# Refining a minibinder against a ribonucleotide reductase activating protein

A lone tryptophan, flanked by an aspartate, presents its broad ring from a loop of the target, the anaerobic ribonucleoside-triphosphate reductase activating protein of an unclassified Elusimicrobiota bacterium. Against this site sits a 64-residue minibinder with three helices. All structures and binding effects here are predicted from modelled interfaces, and none is measured.

Target sequence: MKIGAALEFNLMDFPGKIAAVAFTPGCNYRCPHCHAAPLLKDAKDLGSEGFLNYLDTVKDWVNGVVICGGEPTLQPNLIPFIKKLRERKLAVKLDTNGSNPEVLAQLLAEGLVDYVAMDVKGPRFLWPATAGVEGHCDAMTESLKLVARFPVYEFRTTVAPVLRGNGEITFLTVQEMAAAARYVAQTTGTDAHKYYVQKFVPRKDGLLDARLESFPETPLQLLQDIHKEVLKHLPNTQVRG

Starting binder: EEMTPEERRLFEAAMRINRRRFRRFLSRGFFSSFNPKISSSVIRILRRAGDLIERFPELQNELR

This is the structural model for those sequences.
């Protein structure tokens, strides 16, 4: 289990918990809007034992761990690492792009993860553009079904600029977000999901694709219009960011 | 049931600590180490904020 970066504590990313955050290096996606670009390049390995030793020093006030970064399901020792967290009676949240339903199925079957947050990169037809790679549509479909079976879960989409096939770069539209919401509901057979529409916030030198650094954050009016339309398909949708 | 003004001030102080550390982490390109020196007074603030998060789980969404 490689850890490319860590936060000693975080008050926001694990609902109901104070959590340490482990960022895994490497990703099988190349999302243009990815804020974790340093983790996709030559990230160091801080060592999982060092992280576990730190947790032992703070276990009286840190009660959860968020595992995120690039894509944690790429780590071959993810499951053994999570078992060490559970031995410490720590709650576990996994953030994932959903590209590896086989790992998600094993985590579900063994009851190892309390909370899964899965990125939905957009409607199915835009996945190549929003994920920055080809393929994975069938994996995403399977992962949506699996994630909905975890004890607590959420789906979320960042309303980011999309590199269009015609050379344009424009935000995800209201109708594209509605199509994503319909896809989630249809695939899972329910509309009762927690779903978050997230603001894109550009950062200089922090995004995987530099062309997006000159874009503004997602306009408030666009977020509001998306929220209104997405609610028709996923009534438990909130705006985040 | 709602937070008292004193509890809200405490939670807001904890959130300022959280945001400052996160901004520093991002500005350093996700740089981190496992040797943080967190003062006992900061830990006391964070523990009490944890109790508030448990009592008022919606806080984490309201004050992001």
């Amino acid at each position: 289990m490689k850890i490319g970066a860590a936060l000693e504590f975080n008050l926001m990313d694990f609902p109901g918990k104070i959590a340490a955050v482990a960022f895994t290096p490497g990703c099988n996606y190349r999302c243009p809007h990815c804020h974790a670009a340093p983790l996709l390049k030559d990230a160091k390995d801080l060592g999982s034992e060092g992280f576990l030793n730190y947790l032992d020093t703070v276990k009286d006030w840190v009660n959860g761990v968020v595992i995120c970064g690039g894509e944690p399901t790429l780590q071959p020792n993810l499951i053994p690492f999570i078992k060490k967290l559970r031995e410490r009676k720590l709650a576990v949240k996994l953030d994932t792009n959903g590209s590896n339903p086989e790992v998600l199925a094993q985590l579900l079957a063994e009851g190892l993860v309390d909370y899964v947050a899965m990125d939905v990169k957009g409607p199915r037809f835009l996945w190549p553009a929003t994920a920055g790679v080809e393929g994975h549509c069938d994996a995403m479909t399977e992962s949506l079904k699996l994630v909905a079976r975890f004890p607590v879960y959420e789906f979320r989409t960042t309303v980011a600029p999309v590199l269009r096939g015609n050379g344009e770069i424009t935000f995800l539209t209201v109708q594209e977000m509605a199509a994503a919401a319909r896809y989630v509901a249809q695939t899972t057979g329910t509309d009762a999901h927690k779903y978050y529409v997230q603001k894109f916030v550009p950062r200089k030198d922090g995004l995987l694709d530099a062309r997006l650094e000159s874009f503004p954050e997602t306009p408030l009016q666009l977020l509001q219009d998306i929220h209104k339309e997405v609610l028709k398909h996923l009534p438990n949708t909130q705006v985040r960011g | 049931e709602e937070m008292t003004p004193e509890e809200r001030r405490l939670f807001e102080a904890a959130m300022r600590i959280n945001r400052r550390r996160f901004r520093r982490f991002l500005s350093r390109g996700f740089f981190s180490s496992f040797n943080p020196k967190i003062s006992s007074s900061v830990i006391r603030i964070l523990r009490r904020a944890g109790d508030l998060i448990e009592r008022f789980p919606e806080l984490q969404n309201e004050l992001r």

The tryptophan is the target's Trp61, and the binder's second helix leans on it. The first helix and the long loop after it cover the target's Ala5 to Met12, while the third helix meets the target's loop from Leu11 to Lys17. Each trial mutates the binder and is compared with the running best, initially the starting design.

## The binder's long loop and its flanking helices

In trial 1, F30L/G50D is predicted to make the binder bind far worse. The binder's loop residue Phe30 reaches the target's Ala5, Phe23, His35, Ala36, Pro38 and Leu39, but leucine keeps only Pro38 and Leu39. In helix 2, the new aspartate presses against the target's Lys17 and Ile18, possibly burying a charge. Either mutation could be responsible.

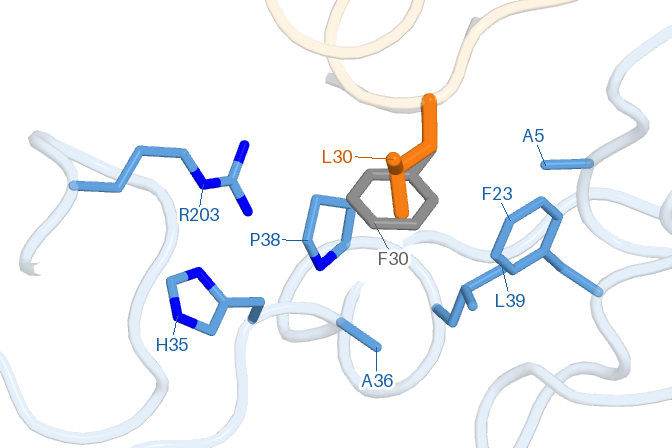
F30L near the target's Phe23, His35, Pro38 and Leu39, with the old side chain gray, the new one orange and target residues blue. These views use one predicted model apiece and draw its polar contacts as dashes; only those that persist from model to model count as bonds in the text.

For trial 2, F34V/P36S, the computed effect on binding is neutral. Valine gives up the phenylalanine's contacts with the target's Ala6, Leu46 and Gly50, but keeps Phe51 and adds Tyr54. Serine lets go of the target's Glu8 and Tyr54. A smaller hydrophobic group seems sufficient here, though the starting design stays the running best.

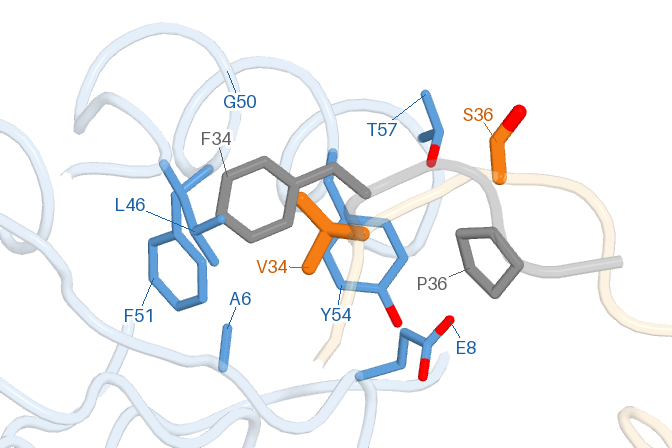
F34V/P36S beside the target's Glu8, Leu46, Phe51 and Tyr54.

In silico, trial 3, F25A/I43L/R47H/Q60M, should sharply lower affinity. The model cannot place this variant reliably, so only the old contacts are informative. The binder's Phe25 covers the target's Ala5, Leu7 and Phe23. Its Ile43 and Arg47 rest on the target's Trp61, with the arginine also pairing with Asp60, and its Gln60 hydrogen-bonds to the target's backbone. All these are disturbed at once.

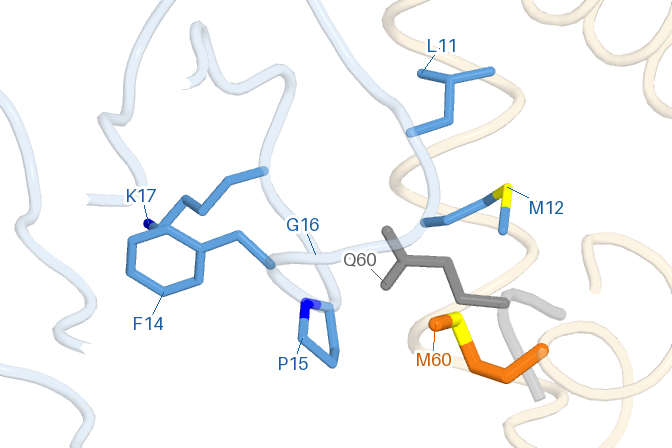
Q60M at the target's loop from Leu11 to Lys17.

Trial 4, F34S/I53M, leaves the binder with much weaker predicted binding. Serine only grazes the target's Tyr54, abandoning the hydrophobic patch around Phe51. Methionine in helix 2 keeps the target's Leu11 but loses Gly16, and the binder's Gln60 and Arg64 shed hydrogen bonds to the target's backbone. Since valine is tolerated at 34, losing hydrophobic character there is a plausible contributor.

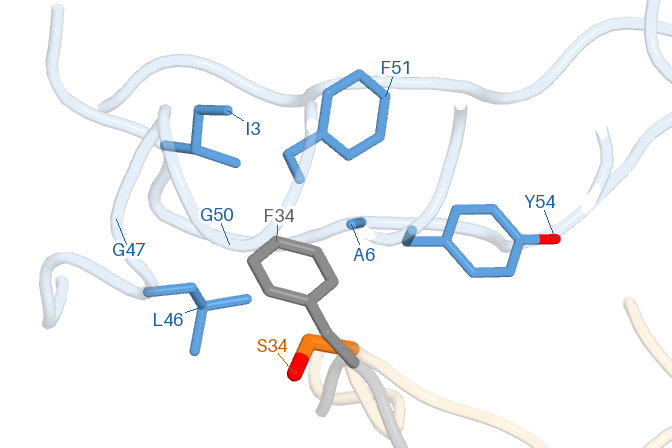
F34S facing the target's Leu46, Phe51 and Tyr54.

The modelled effect of trial 5, A14R/F22L/P36V/I38V, is strongly unfavorable, and no dependable binding arrangement emerges. Beforehand, the binder's Ala14 skims the target's Leu11, Phe22 touches Leu7, Pro36 meets Glu8 and Tyr54, and Ile38 lies against Phe9 and Trp61. Added bulk at 14 or thinner packing at 22 and 38 could be to blame.

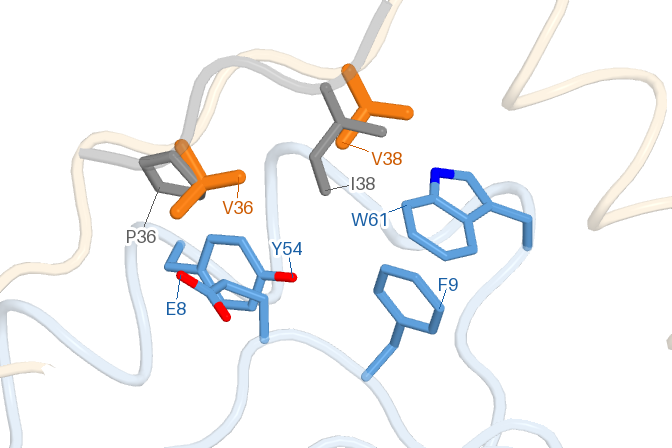
P36V/I38V near the target's Glu8, Phe9, Tyr54 and Trp61.

## The binder's Gln60 and aromatic side chains

Trial 6, F22I/L26E/R47M/Q60E, is expected to lower affinity greatly. Glutamate at 26 gains a salt bridge to the target's Arg203, methionine at 47 loses one to Asp60, and isoleucine at 22 shifts from Leu7 to Met12. Glutamate at 60 still touches the target's Pro15 but loses glutamine's hydrogen bonds to the backbone of Leu11, Phe14, Gly16 and Lys17. An amide can donate and accept hydrogen bonds, whereas a carboxylate only accepts, which may explain part of the loss.

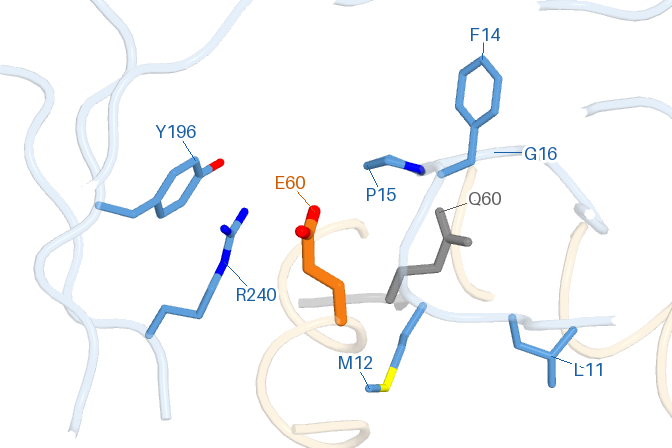
Q60E beside the target's Leu11, Phe14, Pro15 and Gly16.

With F30Y/L63D, trial 7, the binder is predicted to bind no differently. Tyrosine preserves most of the phenylalanine's packing and hydrogen-bonds to the backbone of the target's His35. Position 63 in helix 3 only brushes the target's Met12, as leucine or aspartate. The extra hydrogen bond brings no evident net gain, and neither mutation is kept.

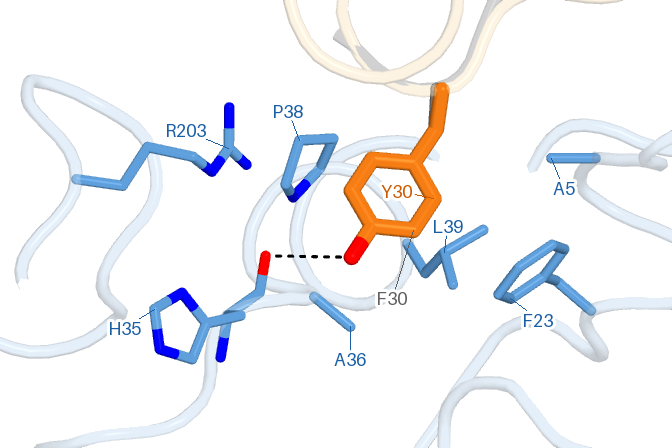
F30Y among the target's Phe23, His35, Ala36 and Pro38.

Trial 8, F22W/Q60R, has a large unfavorable effect on computed binding. Tryptophan keeps the target's Leu7 and adds Phe23. Arginine trades glutamine's backbone bonds for one to the target's Met12 and a salt bridge to Glu154, while approaching the positive Lys93 and Arg240. These new partners may be poor substitutes for the amide's fit, although the tryptophan could also contribute.

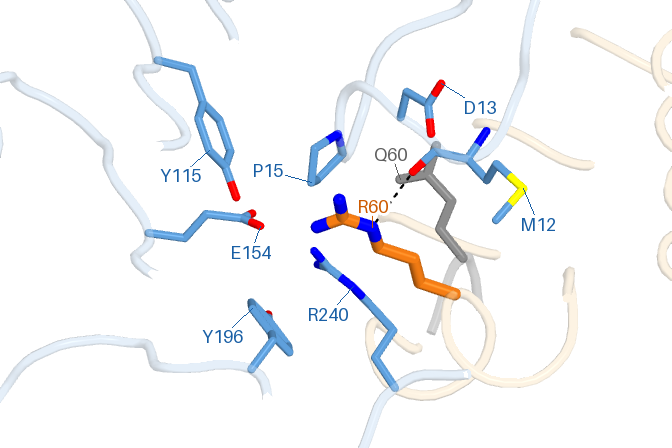
Q60R near the target's Met12, Pro15, Glu154 and Arg240.

In silico, trial 9, I17V/F34Y, should leave affinity about the same. Valine in helix 1 loosens the contact with the target's Phe9. Tyrosine retains the old ring's packing and hydrogen-bonds to the backbone of the target's Gly47. This fits the idea that position 34 needs a hydrophobic surface more than an exact shape. The running best is unchanged.

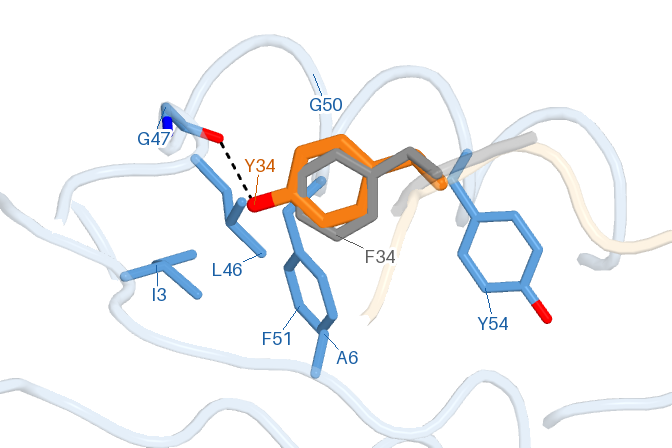
F34Y beside the target's Leu46, Gly47 and Phe51.

## Around the target's Glu8, Leu11 and Trp61

Trial 10, R21H/G50R, makes the binder bind better in the model. Histidine in helix 1 replaces a salt bridge to the target's Glu8 with a hydrogen bond and close packing, keeping Phe9, while the binder's Arg28 takes over the salt bridge. Where glycine hardly reached the target's Ile18, arginine lies along Ile18, Trp61 and Asn63 and hydrogen-bonds to the backbone of Asp60. Its long chain and polar tip plausibly fill vacant space, though the two mutations share the credit. Both enter the running best.

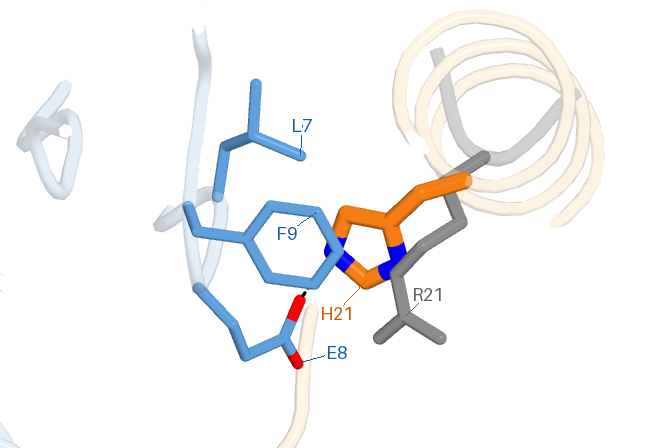
R21H next to the target's Leu7, Glu8 and Phe9.

For trial 11, A14T/L46P/R50F/L63I, the predicted effect is strongly unfavorable. Proline forfeits leucine's contacts with the target's Phe9, Leu11 and Trp61, and probably distorts helix 2. Phenylalanine at 50 keeps the target's Ile18 and Trp61 but cannot bond to Asp60, whose salt bridge with the binder's Arg47 also disappears. Positions 14 and 63 remain marginal contacts.

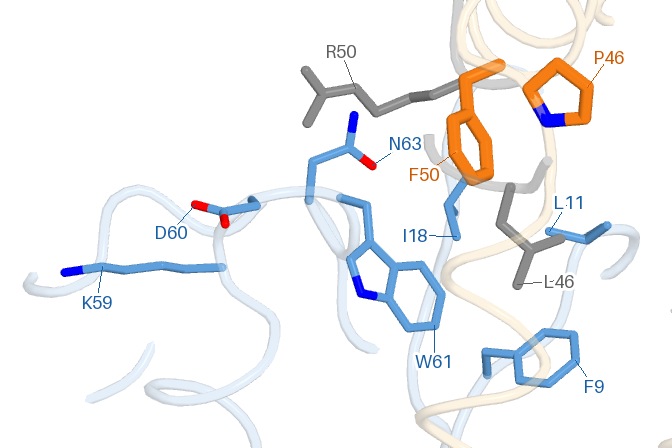
R50F/L46P around the target's Phe9, Leu11, Asp60 and Trp61.

Trial 12, L26A/F30L/I53V/R64F, should lower affinity, according to the model. Valine at 53 withdraws from the target's Leu11, Lys17 and Ile18. Phenylalanine at the binder's C-terminus still touches the target's Met12 and Arg240 but loses the hydrogen bond to the Met12 backbone. Position 26 stays peripheral, and leucine at 30 gives up the target's Pro38, the ring's only firm partner by now. Several small losses may add up.

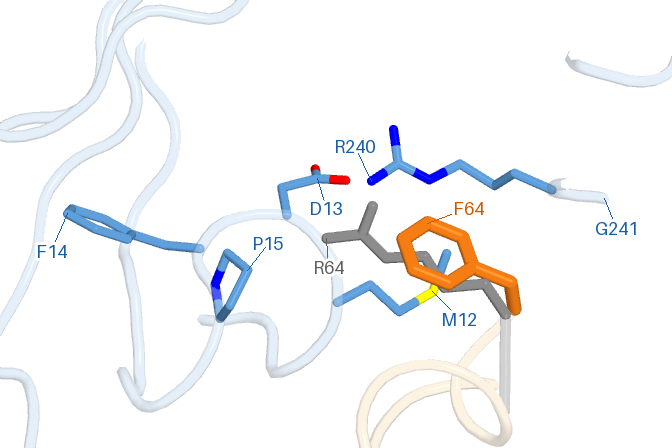
R64F near the target's Met12, Asp13 and Arg240.

After trial 13, F30M/S33G/R48L/E54A, the binder is expected to bind about as well as before. Methionine at 30 finds the target's Phe23 in place of Pro38, and positions 33 and 48 contribute little contact in either form. Alanine at 54 drops a hydrogen bond to the target's Asn63, which therefore seems dispensable. None of these is carried forward.

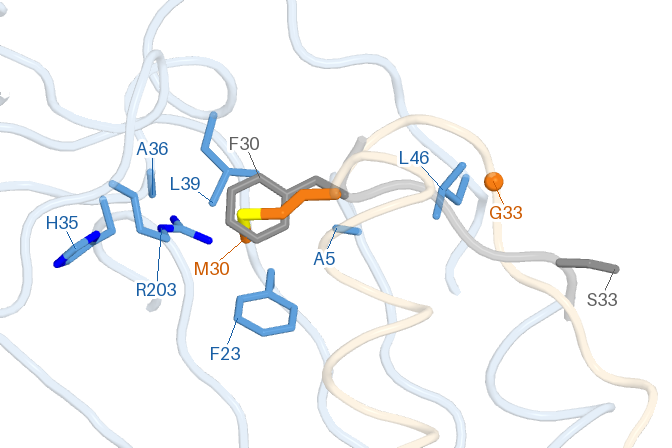
F30M/S33G near the target's Phe23, Leu39 and Leu46.

The computed effect of trial 14, A14W/S33H, is heavily unfavorable for binding. Tryptophan now presses on the target's Leu11, but the binder's Met15 and Ile53 lose that same residue, and its Phe22 loses the target's Leu7. Histidine makes no lasting contact. The large ring probably crowds out its neighbors.

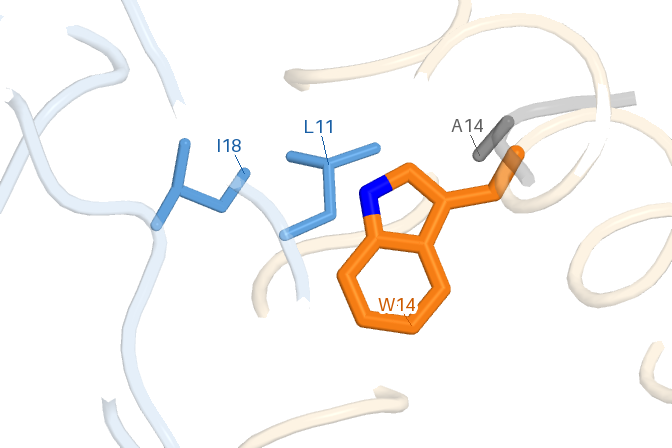
A14W beside the target's Leu11 and Ile18.

In silico, trial 15, A14N/N18D/F30K/I43D, should reduce affinity substantially. Asparagine at 14 touches the target's Leu11, aspartate at 18 keeps the bond to its backbone, and lysine at 30 retains Pro38. Aspartate at 43 even hydrogen-bonds to the target's Trp61. The contacts do not explain so large a drop, though placing charges against hydrophobic groups may be costly.

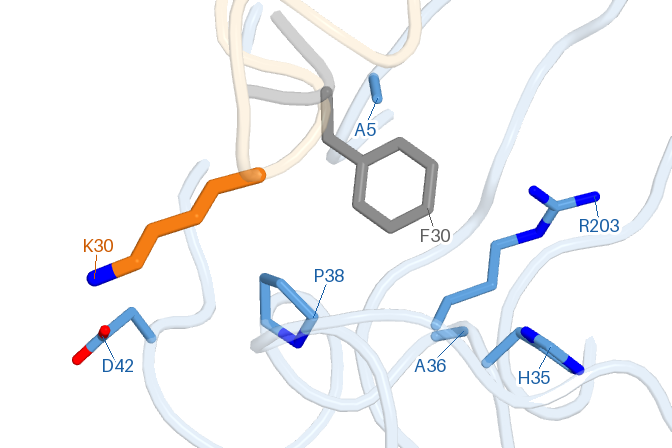
F30K near the target's His35, Pro38 and Asp42.

## The binder's first and third helices

Trial 16, F25W/L26R/N35D/N61E, improves the binder's predicted binding. Tryptophan keeps the phenylalanine's contacts with the target's Ala6, Leu7 and Phe23, and adds a hydrogen bond to the Ala6 backbone. Glutamate in helix 3 exchanges a hydrogen bond to the target's Tyr196 for packing against it and a salt bridge to Arg240. These gains may outweigh placing arginine at 26 near the target's likewise positive Arg203. Aspartate at 35 makes only glancing contact. All four join the running best, with no single one shown to be responsible.

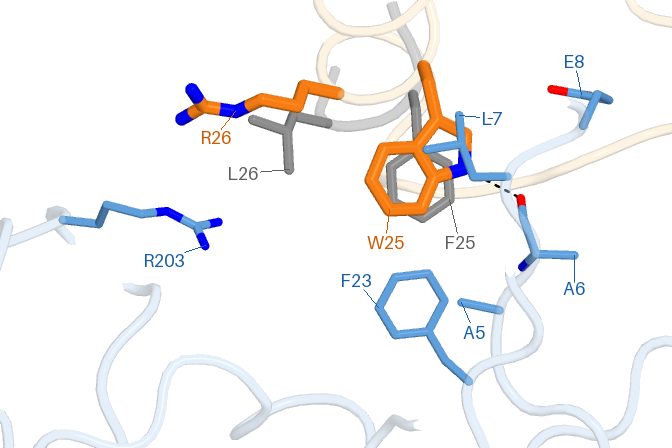
F25W/L26R near the target's Ala6, Leu7, Phe23 and Arg203.

For trial 17, F31L/I38V/P57I/L63V, the modelled effect is severely unfavorable, and the variant's position on the target is uncertain. In the running best, the binder's Phe31 touches the target's Leu46, Ile38 meets Phe9 and Trp61, Pro57 meets Pro15, and Leu63 meets Met12. I38V also appears in trial 5, which likewise yields no reliable placement, so it is a suspect, but it is never tested alone.

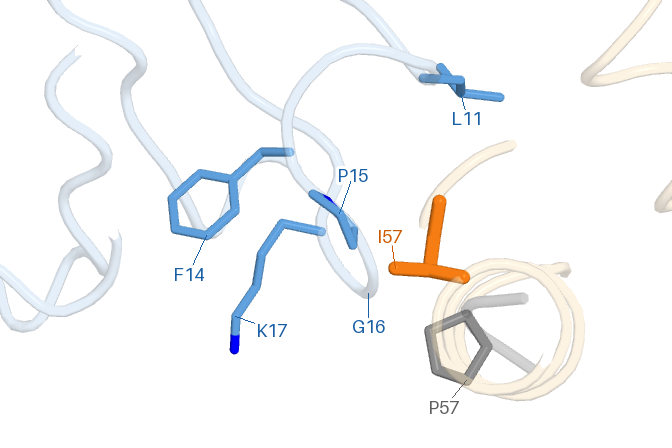
P57I, laid onto the earlier design's pose, near the target's Phe14, Pro15 and Gly16.

Trial 18, A14Y/R26Y/I43K/E54F, is predicted to lower affinity steeply. Tyrosine at 26 replaces charge repulsion with packing against the target's Arg203, and tyrosine at 14 bonds to the Leu11 backbone. However, phenylalanine at 54 loses the target's Asn63, lysine at 43 brings a charge to Trp61, and the binder's Phe31 and Ser32 lose their contacts. Changes at 14 and 43 again accompany a large loss, suggesting little tolerance there.

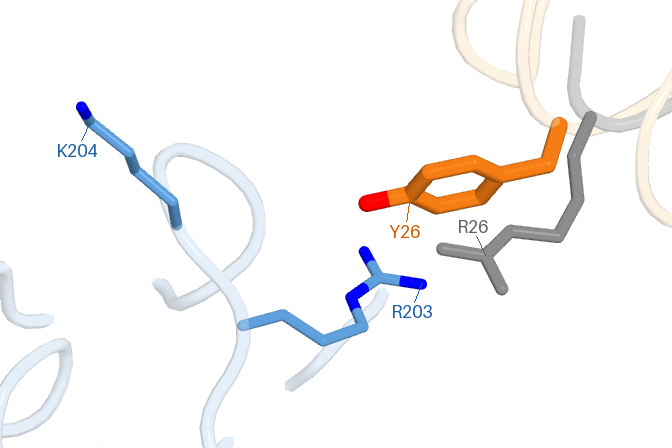
R26Y beside the target's Arg203 and Lys204.

## The interface as a whole

The overall best design comes from trial 16 and carries R21H/F25W/L26R/N35D/G50R/N61E. Its interface is modelled with confidence, and its predicted binding is far better than that of the start.

Final binder: EEMTPEERRLFEAAMRINRRHFRRWRSRGFFSSFDPKISSSVIRILRRARDLIERFPELQEELR

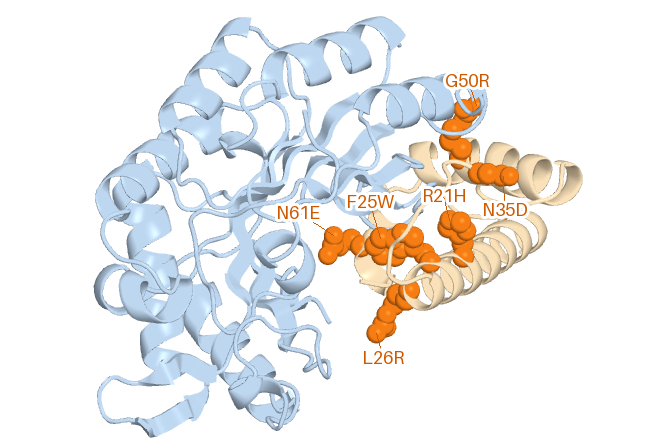
The final complex, with the target pale blue, the binder pale orange and side chains that differ from the start as orange spheres.

The predictions favor a hydrophobic core of the binder's Ile38, Ile43 and Leu46 around the target's Phe9 and Trp61, with its Ile53 against the target's Leu11. Beside this core, they favor arginines at 47 and 50 reaching the target's Asp60. Glutamine at 60 suits the backbone of the target's Leu11 to Lys17 loop, and every variant replacing it fares far worse.

The best design also has an aromatic ring at 25 over the target's Leu7 and Phe23, His21 and Arg28 engaging the target's Glu8, and glutamate at 61 pairing with the target's Arg240. Binder position 34 appears to need a hydrophobic surface, while 30, 36 and 48 allow some variation.

The predictions argue against anything larger than alanine at binder position 14, replacing Phe22, shortening Ile38, a charge at 43 or proline at 46. Because these mutations always arrive with others, each preference is an inference, and none has been tested by experiment.